# Fitting a helical minibinder to ribosomal protein uL22

How does a binder cover greasy side chains that lie among charged ones? That is the problem posed by this largely helical site on large ribosomal subunit protein uL22. Nonpolar surface favors burial, while charged groups need water or a suitable partner.

Target sequence: METIAKHRYARTSAQKARLVADLIRGKKVAQALEILTFTNKKAAALVKKVLESAIANAEHNDGADIDDLKVAKIFVDEGPSMKRVMPRAKGRADRILKRTSHITVVVSDR

Starting binder, 85 residues: SDEKIKRTRKKYGRILDTLFRVQEMKRRRLKKLQKKGKKYGNSEEEKEEIENLKEKIQRLRDAIKELVKKYFEEIERIEEEEENQ

Predicted starting complex, target first:
């Protein structure tokens, strides 16, 4: 059985989220949660929320045993980027680019 | 550079998997002793083993935490070197 969760428009770049995703791919969900808890990065907190949603969906809808669940798939798509203006000295402003991403987690007991 | 990141992930991943495996074995032994204790009581030797297992499980948790920290520090170092080239 496979159960999916997705978080669209996450306020982190796809590159940052992929670094976290690559470390937890294929691990038991308990181990993945522990790694994510120890990772002091915004991307890890966002991935953790998605993983927790996938686990909850698997338990609620399918009666899955958490001890049997693994991170079967995890991938990150690049989302839209937003341009922001950062005020600086009088008469000057910088433009900065804020990236987003879409995080998808699939858990499975197989 | 992608090859460096892949090698780093494999290196740290193997160490993490080993630490998780050892921790799981100790947690299983601890759970067995605690279950026995609820039904039949534990000997003084078993009570000492329980406390030693708890300590070792905590030390493994701390080692896993430090390893995760070092992994992301190494990844950041690799990425910084590539941006400066």
């Amino acid at each position: 059985m496979e159960t999916i969760a997705k978080h669209r428009y996450a306020r982190t770049s796809a590159q940052k989220a992929r670094l976290v995703a690559d470390l937890i791919r294929g691990k038991k969900v308990a181990q993945a949660l522990e790694i994510l808890t120890f990772t002091n990065k915004k991307a890890a907190a966002l991935v953790k929320k998605v993983l927790e949603s996938a686990i909850a969906n698997a338990e609620h809808n399918d009666g899955a045993d958490i001890d049997d669940l693994k991170v079967a798939k995890i991938f990150v798509d690049e989302g839209p980027s937003m341009k922001r203006v950062m005020p600086r000295a009088k008469g000057r402003a910088d433009r900065i680019l804020k990236r987003t991403s879409h995080i998808t987690v699939v858990v499975s007991d197989r | 550079s992608d090859e460096k990141i892949k090698r780093t992930r494999k290196k740290y991943g193997r160490i993490l998997d080993t630490l998780f495996r050892v921790q799981e074995m100790k947690r299983r032994r601890l759970k067995k002793l605690q279950k026995k204790g609820k039904k039949y009581g534990n000997s003084e030797e078993e009570k000492e083993e329980i406390e030693n297992l708890k300590e070792k499980i905590q030390r493994l948790r701390d080692a896993i935490k430090e390893l995760v920290k070092k992994y992301f520090e190494e990844i950041e170092r690799i990425e910084e070197e590539e941006e400066n080239q």

All structures and binding outcomes here are computed, and none has been measured in the lab. Each design is built from, and compared with, the best one so far, called the template. Residues belong to the binder unless marked as the target's.

## Two helices against the nonpolar patch

Q: On helix 2, Y71 rests on target L23 and I75 on target L19. What does Y71I+I75V do?

A: Predicted affinity falls, and the starting binder remains the template. Both replacements keep their partners, but being smaller, they probably cover these leucines less fully.

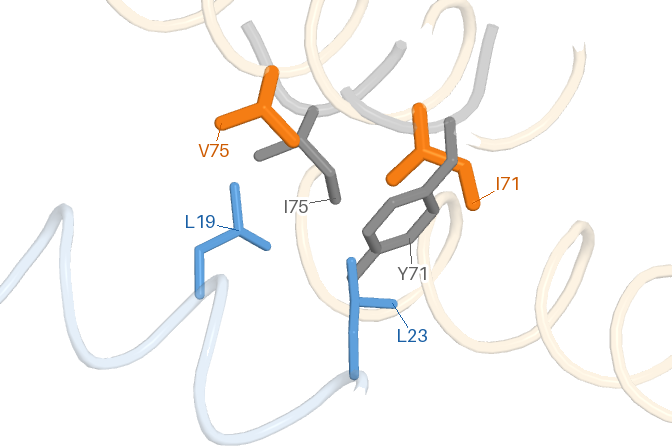
Y71I+I75V beside target L19 and L23, with old side chains in gray, new ones in orange and target residues in blue. Each close-up shows one of several predicted models, with close polar atoms joined by dashes; the description keeps to bonds found in a majority of the models.

Q: R9, on helix 1, forms a salt bridge with target D22, while I75 meets target L19. How does R9Y+I75L fare?

A: The modelled interaction is about as strong as before, so the template stays. Y9 lies against target D22 and hydrogen-bonds to its backbone, L75 has no lasting contact, and L16 gains target I35. The gains may offset the losses.

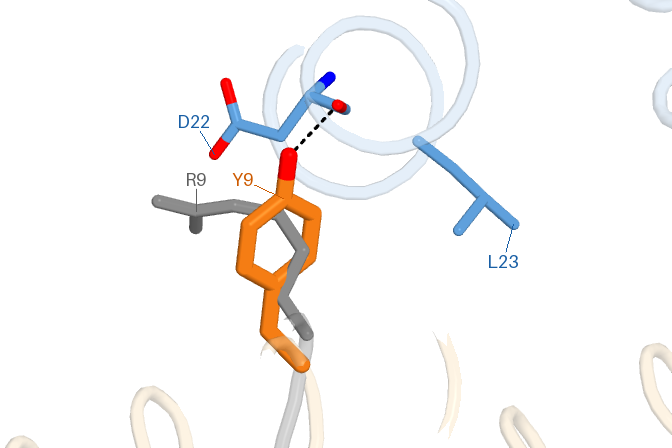
R9Y beside target D22 and L23.

Q: F20, on helix 1, covers target Q31 and I35, and E76, on helix 2, pairs with target K41. What about F20L+E76P?

A: This pair is expected to hurt binding. L20 touches target K27 and Q31 but misses target I35. Proline removes the salt bridge and may disturb its helix. New contacts elsewhere, including a bridge from E24 to target K28, apparently fail to compensate.

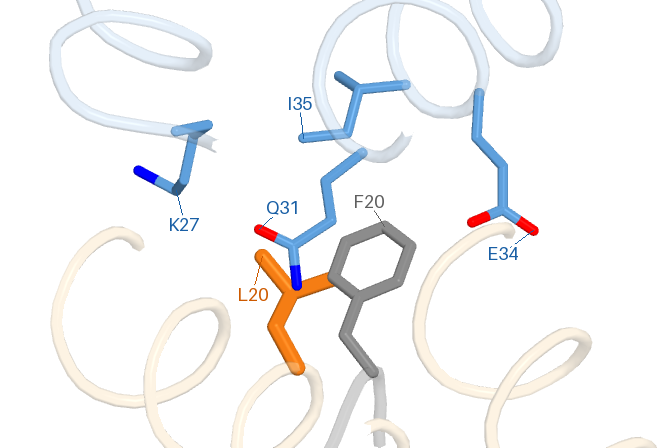
F20L with target K27, Q31, E34 and I35.

Q: F20K+K65Y changes the ring on target Q31 and I35 and a helix 2 lysine on target F38. What follows?

A: The modelled interaction gets weaker. K20 hydrogen-bonds to the backbone of target L23 and Y65 stays on target F38, but the binder shifts, separating D17 from target K27 and I64 from target F38. A charge may be a poor substitute for the ring.

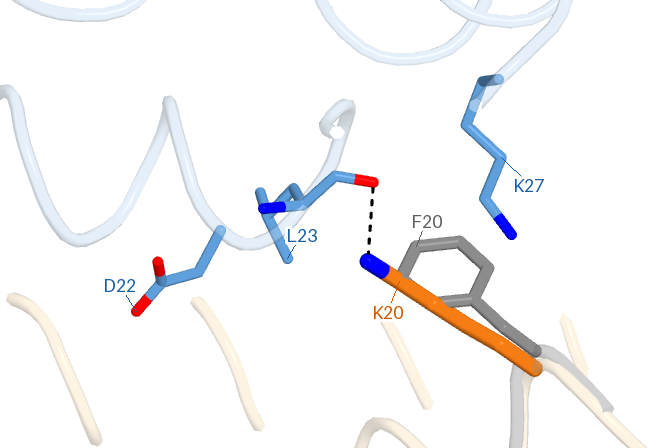
F20K near target D22, L23 and K27, with the old binder laid onto the new pose.

Q: F72, on helix 2, nestles among target V20, L23, T39 and K41, while E79 only grazes target Q15 and L19. What does F72L+E79P do?

A: Predicted affinity falls sharply. The binder moves, L72 retains only target T39, and P79 has no stable partner. Leucine seems too small to span the ring's site, although proline could also contribute.

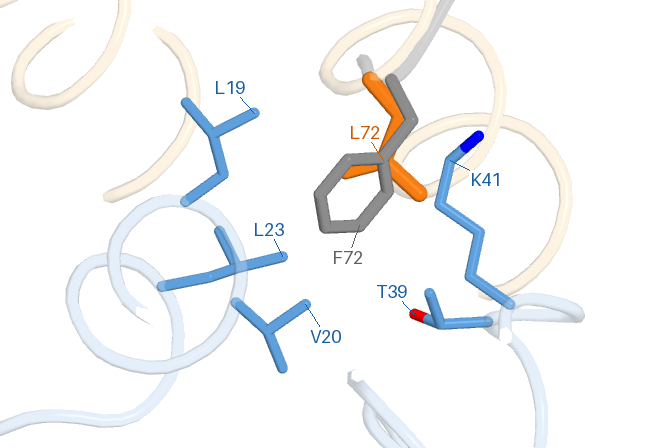
F72L among target L19, V20, L23, T39 and K41.

Q: L16, on helix 1, leans on target L23, which F72 also touches. How does L16P+F72L fare?

A: It is expected to hurt badly. The binder cannot be placed with confidence, so there are no contacts to interpret. A proline within helix 1 plausibly compounds the loss of the ring.

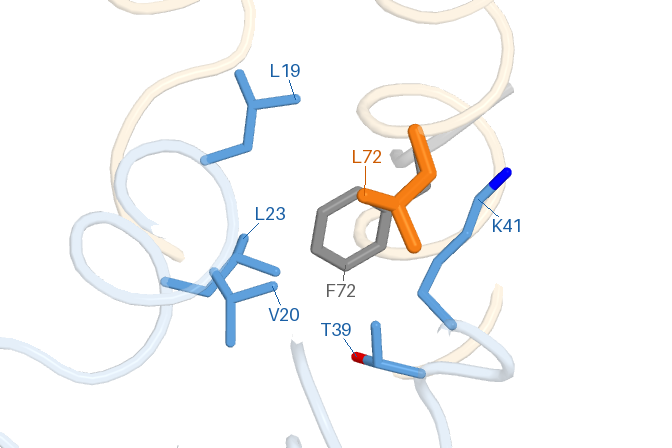
F72L with target L19, V20, L23, T39 and K41.

Q: K65 lies along target F38, and Y71 against target L23. What happens with K65A+Y71L?

A: The modelled interaction gets much weaker. A65 still touches target F38, but L71 makes no lasting contact. Shrinking both side chains probably leaves nonpolar surface less well covered.

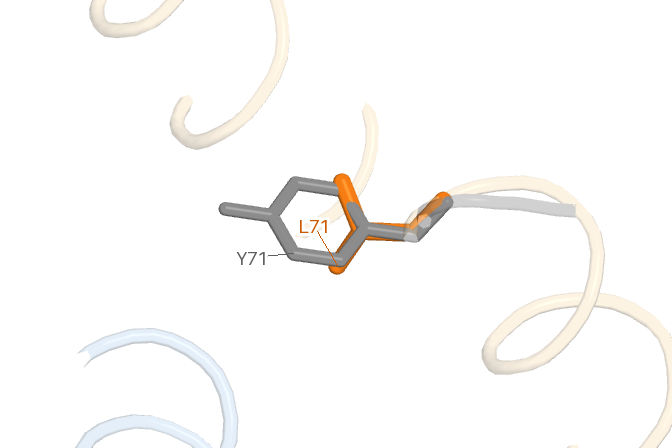
Y71L, with the old binder laid onto the new pose and no target residue close enough to draw.

## Salt bridges and the surface around target I35 and F38

Q: On helix 1, D17 pairs with target K27, and Q23 brushes target E34. What does D17H+Q23V do?

A: Predicted affinity drops steeply. Neither new residue holds a contact, and V68 loses target I35. Histidine cannot supply aspartate's negative charge, a likely cost, though the two mutations are not separated.

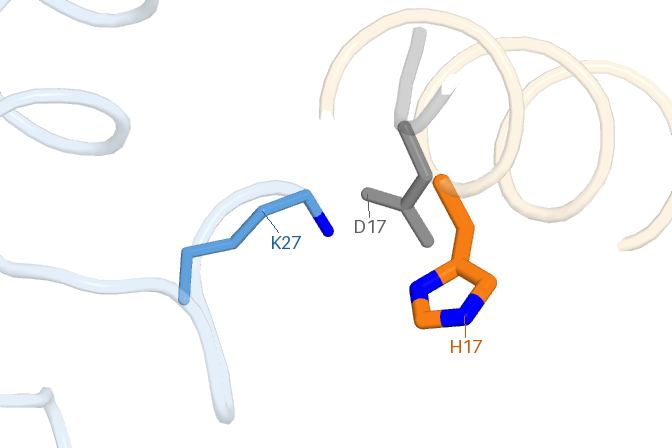
D17H beside target K27.

Q: R61, on helix 2, bridges to target E34 and rests on target F38, while E76 bridges to target K41. What about R61M+E76M?

A: These mutations are expected to hurt considerably. M61 touches target E34 and F38, and M76 scarcely reaches target K41. Both salt bridges are gone, and nonpolar contact appears unable to replace them.

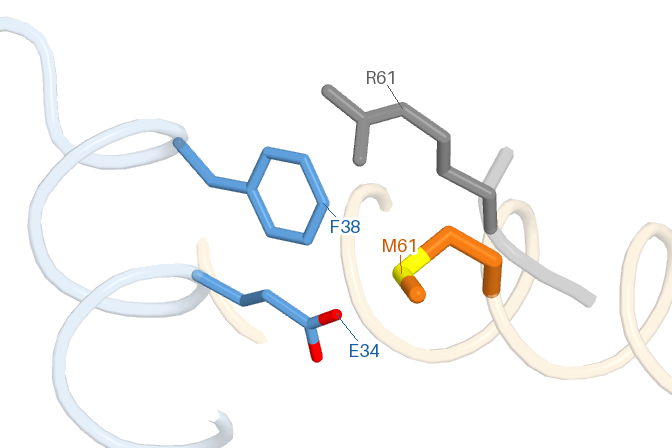
R61M with target E34 and F38.

Q: V68, on helix 2, sits against target I35, F38 and T39, and R61 against target E34 and F38. How does R61K+V68T fare?

A: The modelled interaction weakens greatly. Each new residue keeps only target F38. Lysine preserves the charge but not the salt bridge, perhaps for lack of reach, and threonine brings a hydroxyl to a mostly nonpolar spot.

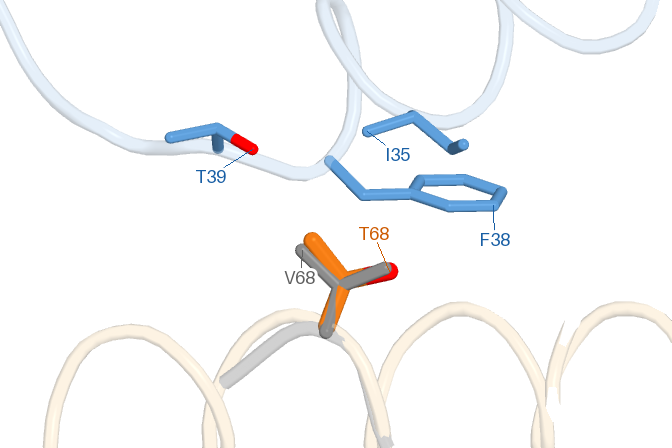
V68T with target I35, F38 and T39.

Q: L16 touches target L23, and K65 touches target F38. What comes of adding rings with L16W+K65Y?

A: Predicted affinity falls. W16 reaches target L23 and I35, and Y65 keeps target F38. However, V68 loses target I35 and F72 loses target V20, suggesting that the extra bulk disrupts existing packing.

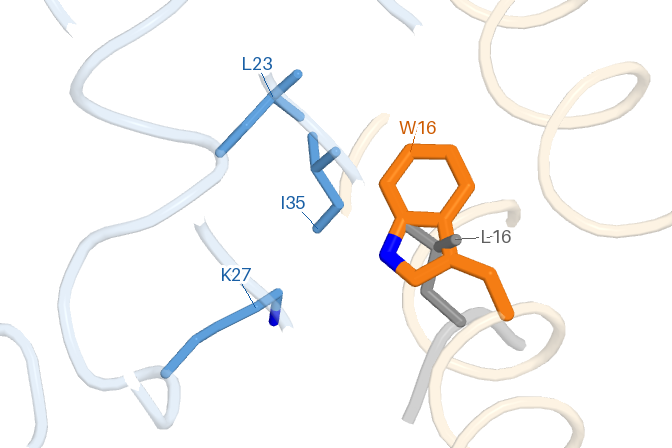
L16W near target L23, K27 and I35.

Q: V68T+E79D alters the valine on target I35, F38 and T39, and the glutamate skimming target Q15 and L19. What is the effect?

A: There is a large fall in predicted affinity. T68 again holds only target F38, and D79 has no steady partner. Since E79 hardly engages the target, the valine is the likelier loss.

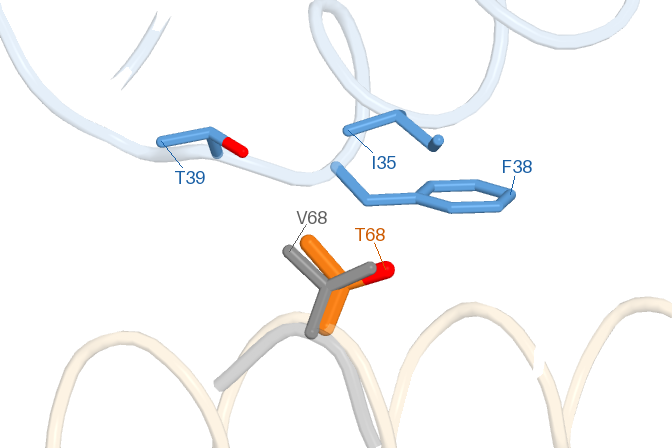
V68T beside target I35, F38 and T39.

Q: F20 and V68 both count target I35 among their partners. What does F20L+V68T do?

A: The modelled interaction gets weaker. L20 meets target K27 and Q31, and T68 meets target F38, so neither covers target I35, a plausible cost. The contacts do not explain why the drop is milder than in the other V68T designs.

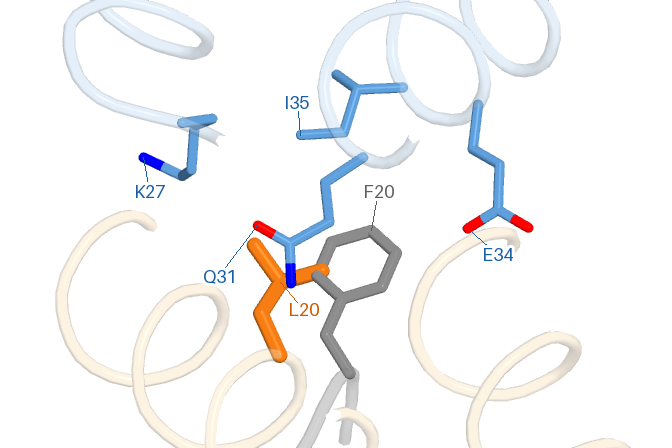
F20L beside target K27, Q31, E34 and I35.

## Around target D22 and L23

Q: G13, on helix 1, has no stable contact, while E76 pairs with target K41. What about G13L+E76D?

A: Predicted affinity rises, and this design becomes the template. L13 settles onto target L23, and D76 keeps the salt bridge. Leucine probably adds buried surface and steadies the helix relative to glycine, but its share of the gain is not isolated.

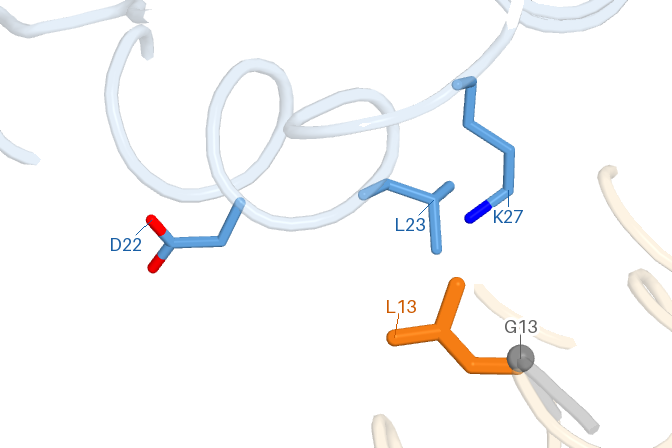
G13L near target D22, L23 and K27.

Q: In this template, R9 still pairs with target D22, and K65 lies on target F38. How does R9Y+K65W fare?

A: It is expected to hurt severely. Y9 touches target L19 and hydrogen-bonds to target D22, while W65 spreads from target F38 to K41. The binder shifts, and R61 loses its bridge to target E34. R9Y is tolerated in the earlier design, so suspicion leans toward tryptophan or the combination.

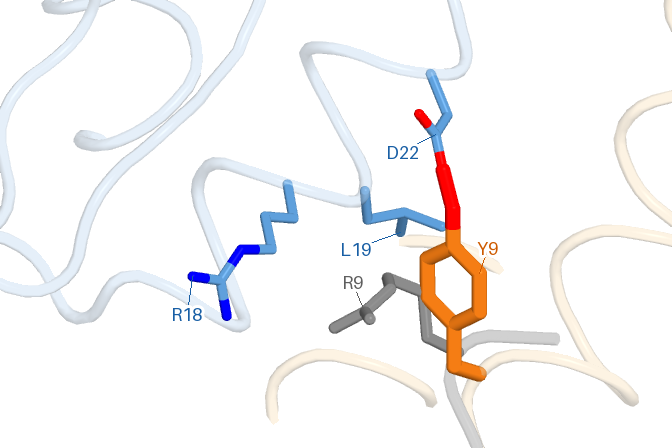
R9Y near target R18, L19 and D22, with the old binder laid onto the new pose.

Q: R9K+K65D changes the same partners of target D22 and F38. What happens?

A: Predicted affinity falls a long way. K9 keeps the salt bridge and D65 still touches target F38, but I64 and V68 lose that ring, and Y71 loses target L23. A short, charged aspartate may unsettle the surrounding nonpolar packing.

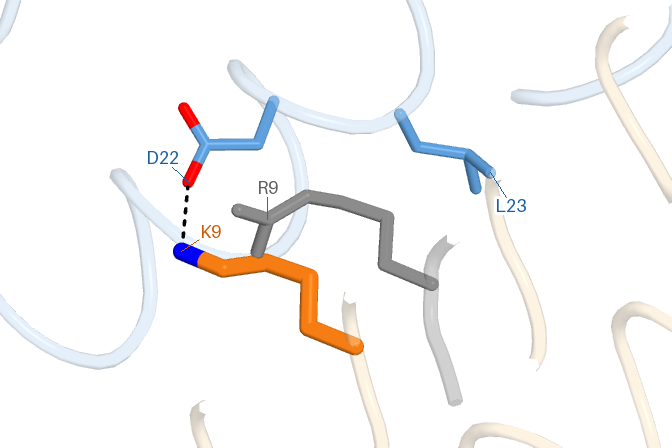
R9K beside target D22 and L23.

## Across the site, from target L19 to K41

Q: R27, on helix 1, forms a salt bridge with target E34, and F72 sits among target V20, L23, T39 and K41. What does R27Y+F72W do?

A: The modelled interaction gets stronger, making this the new template. W72 keeps the old ring's partners, adds target L19 and hydrogen-bonds to target T39. Y27 has no lasting contact, V68 loses target T39, and I75 loses target L19. The larger ring with its NH donor is the likelier source of the gain, though it is never tried alone.

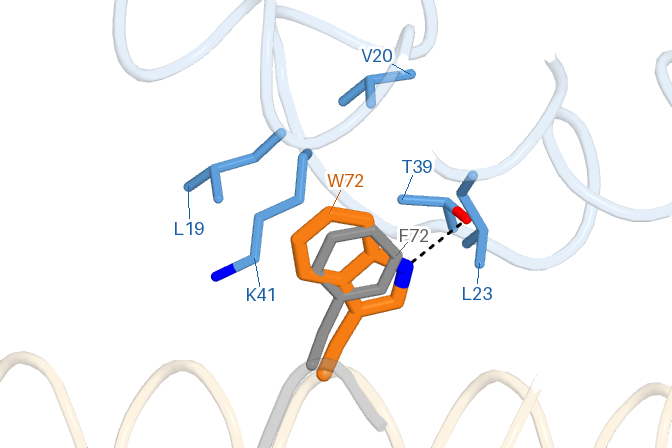
F72W among target L19, V20, L23, T39 and K41.

Q: L16 now has no steady partner, and K65 remains on target F38. What about L16K+K65M?

A: Predicted affinity falls sharply, and the template is kept. K16 reaches target L23, and M65 meets target E34, I35 and F38, but the binder moves and D17 loses its bridge to target K27. A new positive charge next to that pair may disturb it.

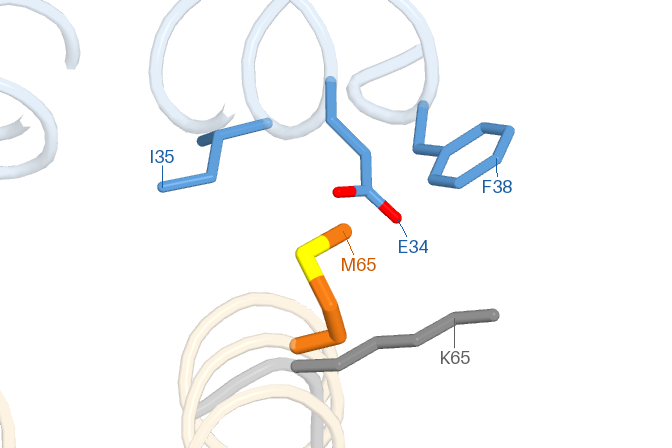
K65M near target E34, I35 and F38, with the old binder laid onto the new pose.

## The interface as a whole

The best design carries G13L+R27Y+F72W+E76D. Its predicted affinity is far above that of the starting binder, and its interface is modelled with confidence.

Best design: SDEKIKRTRKKYLRILDTLFRVQEMKYRRLKKLQKKGKKYGNSEEEKEEIENLKEKIQRLRDAIKELVKKYWEEIDRIEEEEENQ

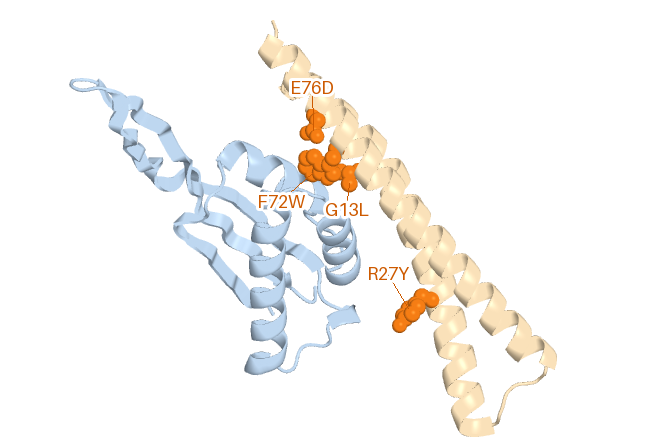
The whole complex, with the target in pale blue, the binder in pale orange and side chains that differ from the start as orange spheres.

The predictions favor a well-covered nonpolar center. That means a large aromatic at binder position 72, with tryptophan also able to hydrogen-bond to target T39, and leucine at 13 and tyrosine at 71 against target L23. Phenylalanine at 20 and valine at 68 cover target I35, while I64, K65 and V68 gather around target F38.

Around this center, they favor complementary charges: D17 for target K27, R61 for target E34, and an acid at 76 for target K41. R9 pairs with target D22, though tyrosine is tolerated there in one design. In the best design, E24 also pairs with target K28, and K31 with target D67.

Because the mutations come in pairs, the cautions are inferences. The predictions disfavor prolines in the helices, smaller replacements for the rings at 20, 71 and 72, threonine at 68, and giving up the salt bridges at 17, 61 and 76. Every design that changes L16 or K65 also fares worse, even when the new side chain touches more of the target, so added contact seems most useful when it leaves the binder seated where it was.